# Editing a nanobody against a Bradyrhizobium DUF6894 family protein

How can a binder cover a greasy surface while accommodating the charges around it? This site, on a DUF6894 family protein from an unclassified Bradyrhizobium, mixes hydrophobic side chains from helices and strands with acidic residues and backbone groups that need hydrogen-bond partners.

Target sequence, possibly one domain of the protein: MPRYVFRIRQGTYSSDVHVDLADHDAAWHEGAKVCSDLIRDVVEDLKDSPEWRLEVSDEADEPLYLFRLTAETFKKE

Starting nanobody: QVQLVESGGGLVQAGDSLRLSCAASGRLINTHAIAWFRQAPGKEREFVAAIYWYFTGEYYADSVRGRFTISKDNAKNTVNLRMNSLKSEDTAIYYCAALGNSDSDDFYDEEEYDYWGQGTQVTVSS

Computed backbone of the complex, before any changes:
Amino acid sequence: MPRYVFRIRQGTYSSDVHVDLADHDAAWHEGAKVCSDLIRDVVEDLKDSPEWRLEVSDEADEPLYLFRLTAETFKKE
Amino acid sequence: QVQLVESGGGLVQAGDSLRLSCAASGRLINTHAIAWFRQAPGKEREFVAAIYWYFTGEYYADSVRGRFTISKDNAKNTVNLRMNSLKSEDTAIYYCAALGNSDSDDFYDEEEYDYWGQGTQVTVSS
């Protein structure tokens, strides 16, 4: 079963997860599920760390997908 | 920082089932995995089961595979351990632990876990 690497990055936070999945499509859906499950927690941090990334690679470290959440503040008080 | 509180321990008979719960609170965004460890009297603490917090994946020690089931509820911030077909050798203090920022997939190494609960006693009489 192919192994995929999921890399979470936000500010100084870093986490690498290895997951055995059937194929690239399964890796996409895993990444999308992770984004859906954690979005509430991520938005709490986006004001101070305005970019969160989930990078998906195959076991040869070839990039497959990038999920990115960003927030911008335009209003000044 | 993460706080963990175990519950559900008790005294049961061999062959019974029991459900442990681990309530997690605090900043969970950086939680990689939550695991159960156990320590029997006079023994070293040993790995029981682990589950990724956001990703798919459950892992079990060989001694509990097929009898124990780990599960999570992200909406309630809980991890559960359902223990079926309990044996006297399952008697131990059960600890919930959280693995934070990690570049390793070594779930079995207790030294890697950043946060620990205080434990809940499970006693299985024969």
């Amino acid at each position: 079963m192919p192994r995929y690497v999921f890399r979470i990055r936000q500010g100084t936070y870093s986490s690498d997860v290895h997951v055995d999945l059937a194929d690239h499509d399964a890796a996409w859906h895993e990444g999308a599920k992770v984004c859906s499950d954690l979005i509430r927690d991520v938005v709490e941090d986006l004001k101070d760390s305005p970019e969160w990334r989930l990078e998906v690679s195959d076991e040869a470290d070839e990039p497959l997908y990038l999920f990115r959440l960003t927030a911008e503040t335009f209003k000044k008080e | 920082q993460v706080q963990l509180v175990e519950s559900g321990g008790g005294l049961v008979q061999a062959g019974d089932s029991l459900r442990l719960s681990c309530a997690a609170s605090g900043r969970l965004i950086n939680t990689h995995a939550i695991a159960w460890f156990r320590q029997a009297p006079g023994k070293e603490r040993e790995f029981v089961a682990a589950i990724y917090w956001y990703f798919t994946g459950e892992y079990y020690a060989d001694s509990v595979r097929g009898r124990f089931t780990i599960s999570k509820d992200n909406a309630k911030n809980t991890v559960n351990l359902r223990m079926n077909s309990l044996k006297s050798e399952d008697t131990a203090i059960y600890y919930c632990a959280a693995l934070g920022n990690s570049d390793s997939d070594d779930f079995y190494d207790e030294e890697e876990y950043d946060y620990w609960g205080q434990g809940t006693q499970v006693t299985v009489s024969s």

All structures here are computed, and outcomes are judged from those modelled interfaces rather than measured. Numbering runs sequentially along each chain, without an antibody scheme. The edits lie in the binder loops CDR1, CDR2 and CDR3, and residues are the binder's unless marked as the target's. Each variant is made from and compared with the incumbent, the best design so far, and its edits carry forward only if it ranks higher.

## L to R at position 28

Problem: What does a positive charge do here in CDR1?

Solution: The variant ranks about level. L28 has no steady target contact to lose, and the arginine cannot be placed reliably. The starting design remains the incumbent.

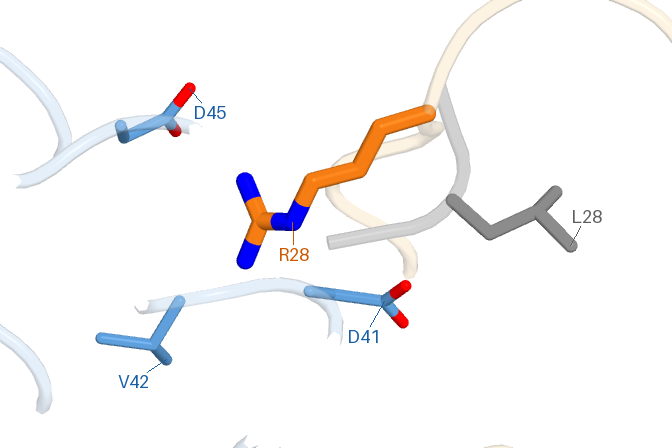
L (gray) to R (orange) at position 28, laid onto the earlier pose, with target D41, V42 and D45 (blue). Only one of the repeated predictions is pictured each time, with dashes for its possible hydrogen bonds; the text goes by what most predictions agree on, which may be fewer bonds.

## F to L at position 55, D to R at position 103

Problem: How does a smaller CDR2 hydrophobe fare alongside a CDR3 charge reversal?

Solution: The pair is predicted to be harmful. F55 nestles among target F6, I8, V17, V19, E30, V34 and L54, while D103 sits near the like charge of target D16. Leucine may fill that space less well, but the pose is uncertain and neither edit is isolated.

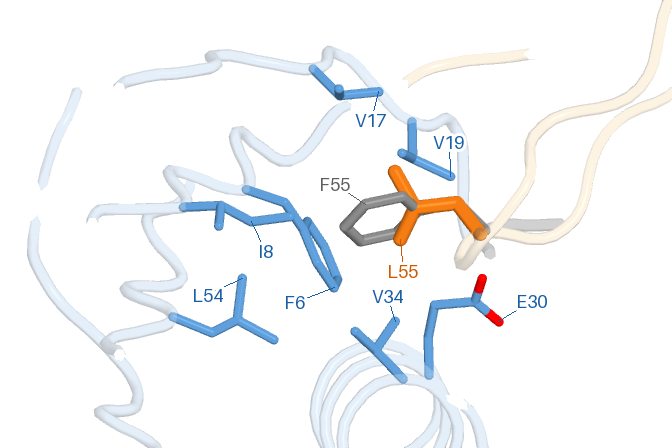
F to L at position 55, with target F6, I8, V17, V19 and V34.

## D to G at position 103

Problem: Does removing this acidic CDR3 side chain matter?

Solution: The edit is predicted to be harmless, but is not kept. Glycine removes the charge near target D16 and makes no steady contact, while Y54 gains packing against target V34. Any repulsion apparently costs little.

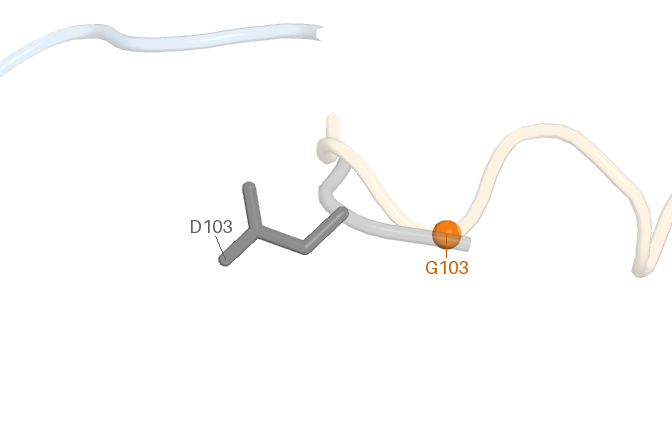
D to G at position 103, with the old binder laid onto the new pose.

## N to G at position 30

Problem: What happens when this CDR1 amide is removed?

Solution: The ranking hardly moves, so N30 stays. Glycine loses the packing against target Y13 but keeps the hydrogen bond to it, which comes from the binder's backbone and needs no side chain.

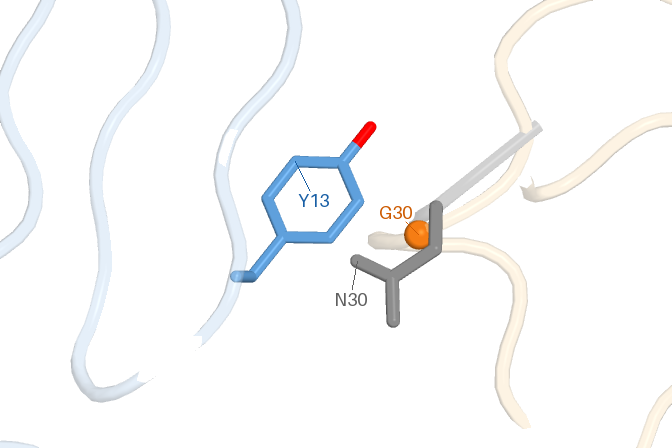
N to G at position 30, with target Y13.

## Y to V at position 52, S to T at position 102

Problem: Do beta-branched residues suit these CDR2 and CDR3 positions?

Solution: This variant ranks lower. Y52 rests against target V17 and hydrogen-bonds to the backbone of target H18, while S102 pairs backbone to backbone with target D16. Valine cannot supply tyrosine's hydroxyl, although without a dependable pose the cause remains open.

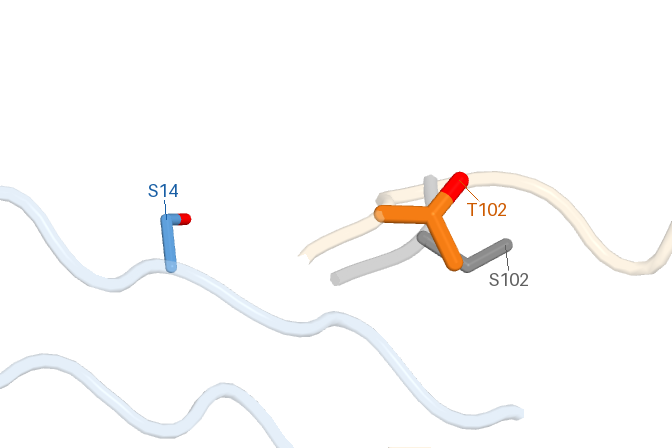
S to T at position 102, with target S14.

## Y to E at position 52, G to L at position 100

Problem: What follows from an acid in CDR2 and more bulk in CDR3?

Solution: Together they are predicted to be harmful. No reliable pose emerges. Glutamate may replace tyrosine poorly against target V17, and G100, though without steady contact, may allow a loop shape that leucine resists.

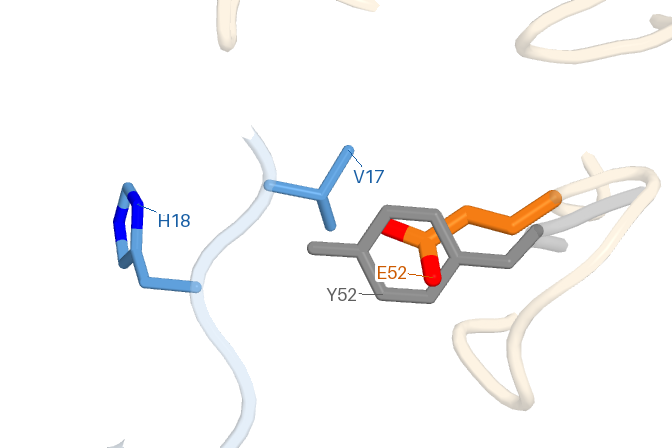
Y to E at position 52, with target V17 and H18.

## Y to G at position 52, D to Y at position 103

Problem: What if CDR2 loses a tyrosine and CDR3 gains one?

Solution: The result ranks lower, and its placement is uncertain. Glycine has no side chain to reach target V17 or H18. Since D103 is dispensable on its own, suspicion falls on losing Y52, though the new ring could also contribute.

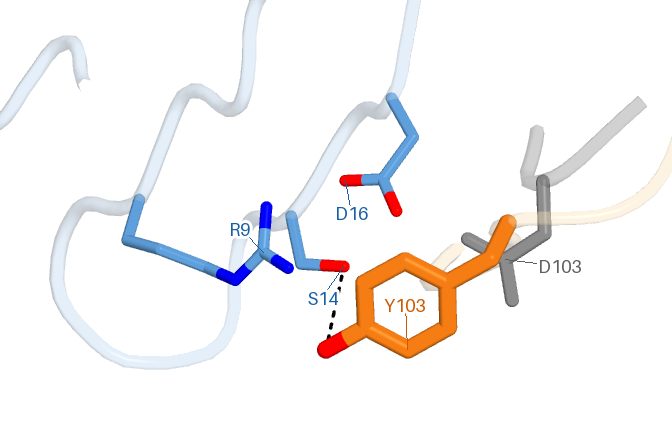
D to Y at position 103, with target R9, S14 and D16.

## N to Q at position 101

Problem: Does lengthening a CDR3 amide by one carbon matter?

Solution: The variant ranks far higher and becomes the incumbent. Like asparagine, glutamine lies against target Y13 and hydrogen-bonds to the backbone of target S14. Elsewhere, Y54 gains packing with target V34, and D103 with target D16. The loops may settle better, but these contacts do not fully explain so large a gain.

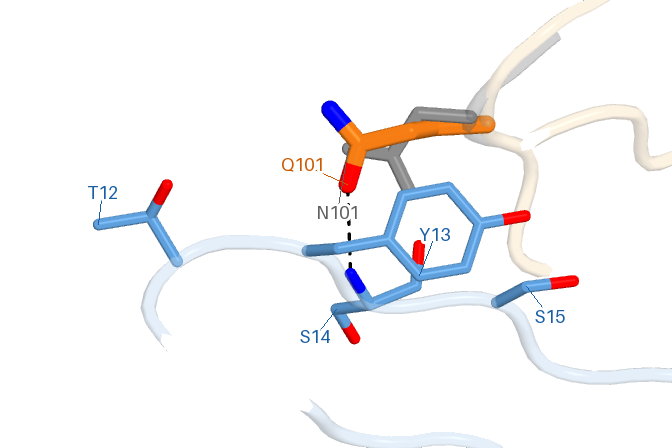
N to Q at position 101, with target T12, Y13, S14 and S15.

## R to L at position 27, T to V at position 56, S to V at position 104

Problem: How does a hydrophobic replacement in each loop fare?

Solution: The combination is predicted to be very harmful. In the incumbent, R27 forms a salt bridge with target D45, T56 hydrogen-bonds to target E30 through backbone and side chain, and S104 only grazes target D16 and H18. The new pose is unclear, but nonpolar side chains cannot make those bonds, which plausibly explains the drop.

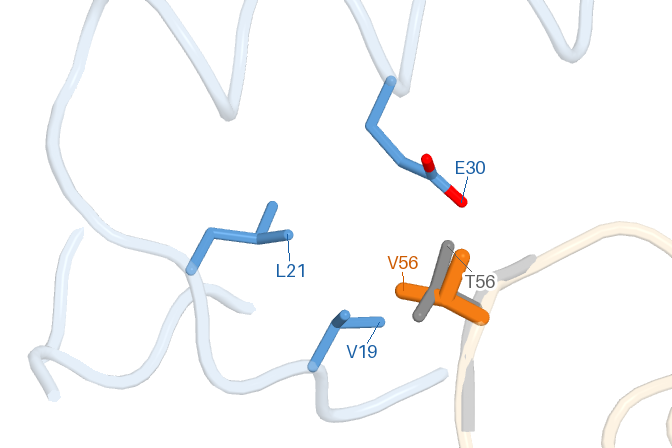
T to V at position 56, with target V19, L21 and E30.

## N to R at position 30, Y to E at position 52, Q to N at position 101

Problem: What do two new charges do when N101 is restored?

Solution: This variant ranks lower. R30 still meets target Y13, but E52 loses the bond to target H18 and scarcely reaches target V17, and N101 has no steady contact. Hydrogen bonds from H32, G100 and S102 to the target strand also vanish. No single edit can be blamed.

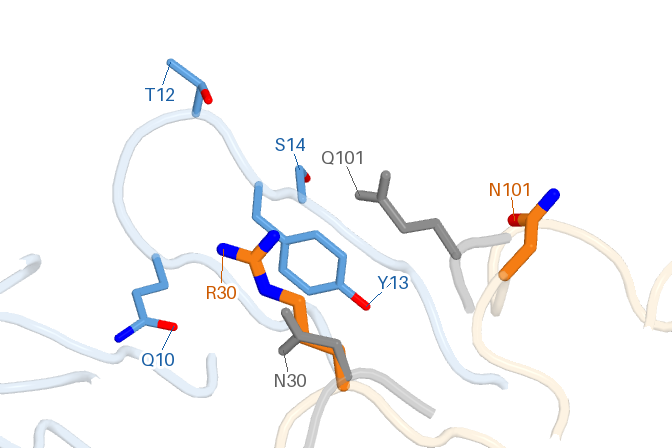
Q to N at position 101 and N to R at position 30, with target Q10, T12, Y13 and S14.

## L to R at position 28, with Q101 present

Problem: How does this CDR1 arginine fare in the current incumbent?

Solution: Here it is predicted to be harmful. Unlike leucine, R28 forms a salt bridge with target D41, but the bridge between D105 and target R3 disappears. A local gain can apparently carry a cost in another loop.

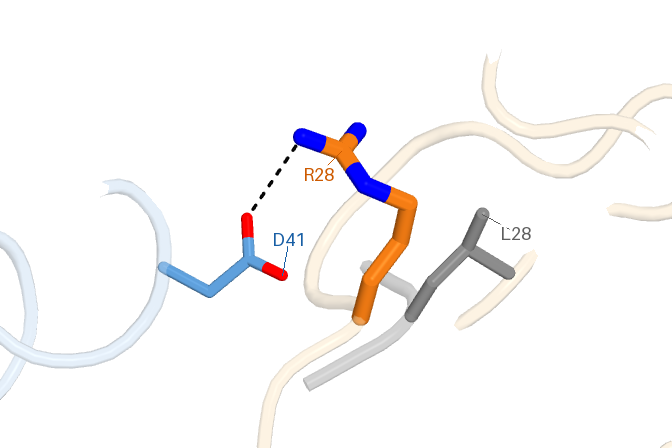
L to R at position 28, with target D41.

## G to L at position 100, S to Y at position 102

Problem: What happens when two small CDR3 residues grow?

Solution: The design ranks lower. The backbone bonds from G100 to target Y13 and from S102 to target D16 are lost, as is the bridge from D105 to target R3. L100 finds no steady partner and Y102 merely brushes target S15 and D16, so the bulk seems to offer little in return.

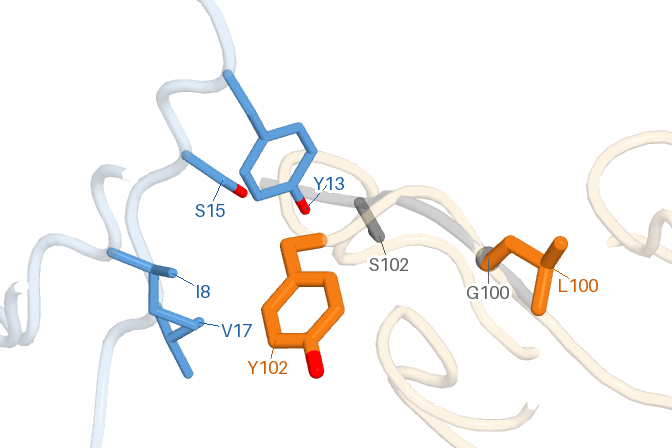
S to Y at position 102 and G to L at position 100, with the old binder laid onto the new pose beside target I8, Y13, S15 and V17.

## L to R at position 28, Y to R at position 52, S to Y at position 102

Problem: How do arginines in CDR1 and CDR2 combine with a CDR3 tyrosine?

Solution: The variant ranks higher, and all three edits enter the incumbent. Y102 trades the backbone bond to target D16 for packing against target I8 and V17. R52 leaves target V17 but keeps the bond to the backbone of target H18, and R28 forms a salt bridge with target D41 despite lying near target R40.

N74 and N77 gain hydrogen bonds to target R40, while N30 and G100 lose their contacts with target Y13. Perhaps Y102 takes over the hydrophobic role of Y52, but the credit belongs to the combination.

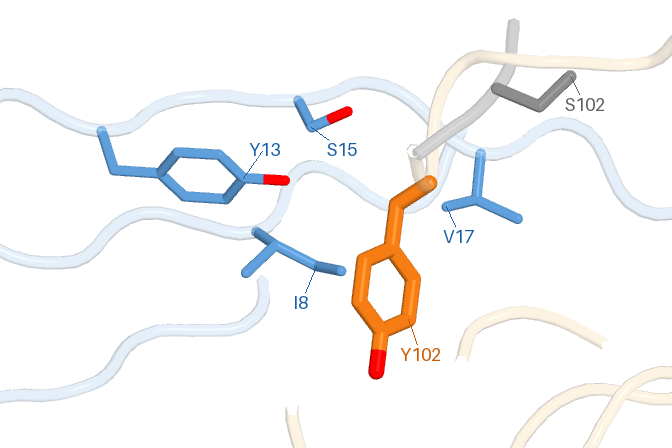
S to Y at position 102, with the old binder laid onto the new pose beside target I8, Y13, S15 and V17.

## R to G at position 52, Y to S at position 54, Y to F at position 102

Problem: What comes of trimming two CDR2 side chains and a CDR3 hydroxyl?

Solution: The variant ranks far lower and cannot be placed with confidence. Glycine cannot replace R52's reach to target H18, and serine probably covers little of the surface Y54 occupies on target V34, D37 and L38. Phenylalanine could still suit target I8 and V17, but its effect is not isolated.

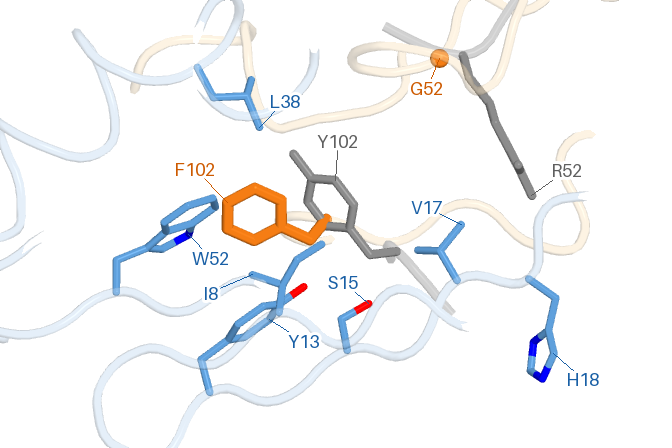
Y to F at position 102 and R to G at position 52, with target I8, Y13, V17 and H18.

## Y to V at position 54, Q to N at position 101

Problem: How does a compact CDR2 hydrophobe fare with a shorter CDR3 amide?

Solution: The pair is predicted to be helpful and gives a new incumbent. V54 loses tyrosine's bond to target D41 but still touches target V34 and L38, and its backbone bonds to target K33. Neither amide at 101 has a steady contact in this setting.

R28 loses both its bridge to target D41 and its closeness to target R40, while R27 gains contacts with target D41 and E44. The smaller valine may let CDR1 settle differently along the helix.

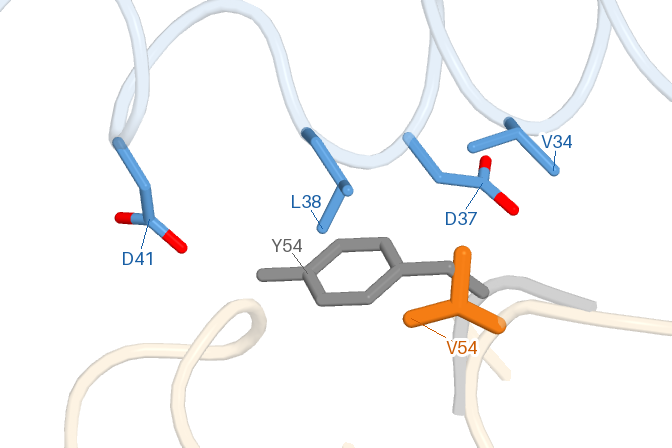
Y to V at position 54, with target V34, D37, L38 and D41.

## R to H at position 27, F to H at position 55, D to R at position 103

Problem: What do two histidines and a charge reversal do?

Solution: They are predicted to be very harmful, and no trustworthy pose results. Mostly neutral yet polar, histidine probably replaces neither R27's bridges to target E44 and D45 nor F55's hydrophobic packing. D103's contacts with target S15 and D16 are also at risk.

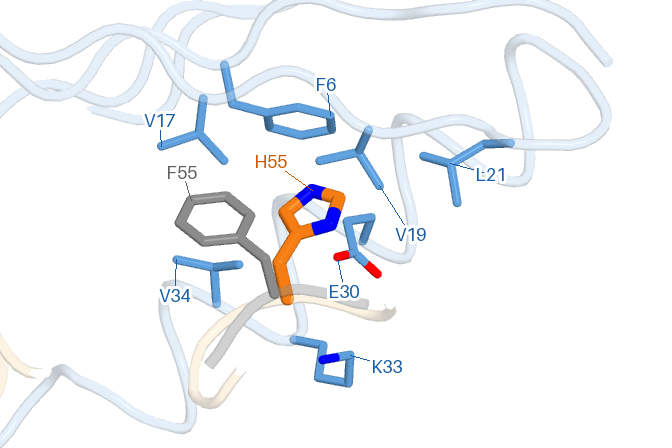
F to H at position 55, laid onto the earlier pose, with target F6, V17, V19 and V34.

## F to W at position 55

Problem: Does a larger aromatic ring suit this CDR2 position?

Solution: This single edit ranks far lower. Tryptophan keeps phenylalanine's partners and adds target E30, but R28 loses its packing with target D37 and L38, and H32 with target V17. The larger ring may unseat its neighbours.

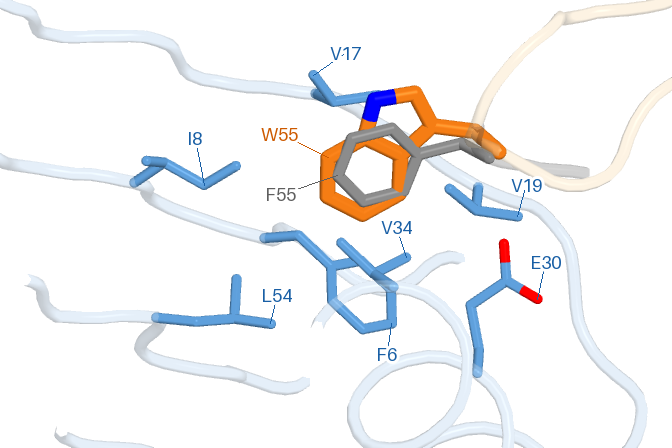
F to W at position 55, with target F6, I8, V17, V19, E30 and V34.

## I to M at position 29, F to V at position 55, T to R at position 56

Problem: How do two longer side chains combine with a smaller one at 55?

Solution: The variant ranks far lower. V55 no longer reaches target I8 or V34, and R56 keeps the backbone bond to target E30 but loses the side-chain one. M29 leaves target D41 for target Y13 and W52, and R27 loses target E44. Underfilling at 55 is a plausible contributor.

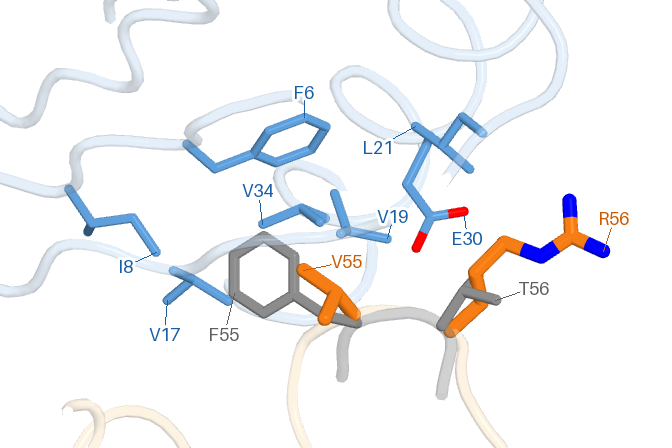
F to V at position 55 and T to R at position 56, with target F6, I8, L21, E30 and V34.

## The final design

The overall best arises from Y to V at position 54 with Q to N at position 101. It ranks far higher than the start, has a confidently predicted interface, and differs by R28, R52, V54 and Y102.

Final sequence: QVQLVESGGGLVQAGDSLRLSCAASGRRINTHAIAWFRQAPGKEREFVAAIRWVFTGEYYADSVRGRFTISKDNAKNTVNLRMNSLKSEDTAIYYCAALGNYDSDDFYDEEEYDYWGQGTQVTVSS

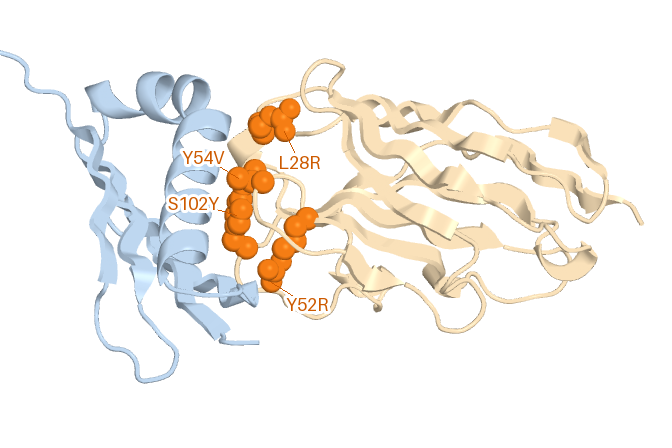
The final complex, with the target pale blue, the binder pale orange and side chains that differ from the start as orange spheres.

## What this target wants

The predictions favor phenylalanine at 55, against target F6, I8, V17, V19 and V34. Around it they favor hydrophobic cover: I29 and V54 on the target helix, and Y102 on target I8 and V17.

At the polar rim, they favor arginine at 27 for target E44 and D45, threonine's hydroxyl at 56 for target E30, and a long hydrogen-bond donor at 52 for the backbone of target H18. R28, R52 and Y102 are supported only as a set.

The predictions argue against tryptophan at 55. Less directly, since those edits come in groups, they also argue against smaller or polar residues at 55, short or acidic ones at 52, and removing the charge at 27 or the hydroxyl at 56.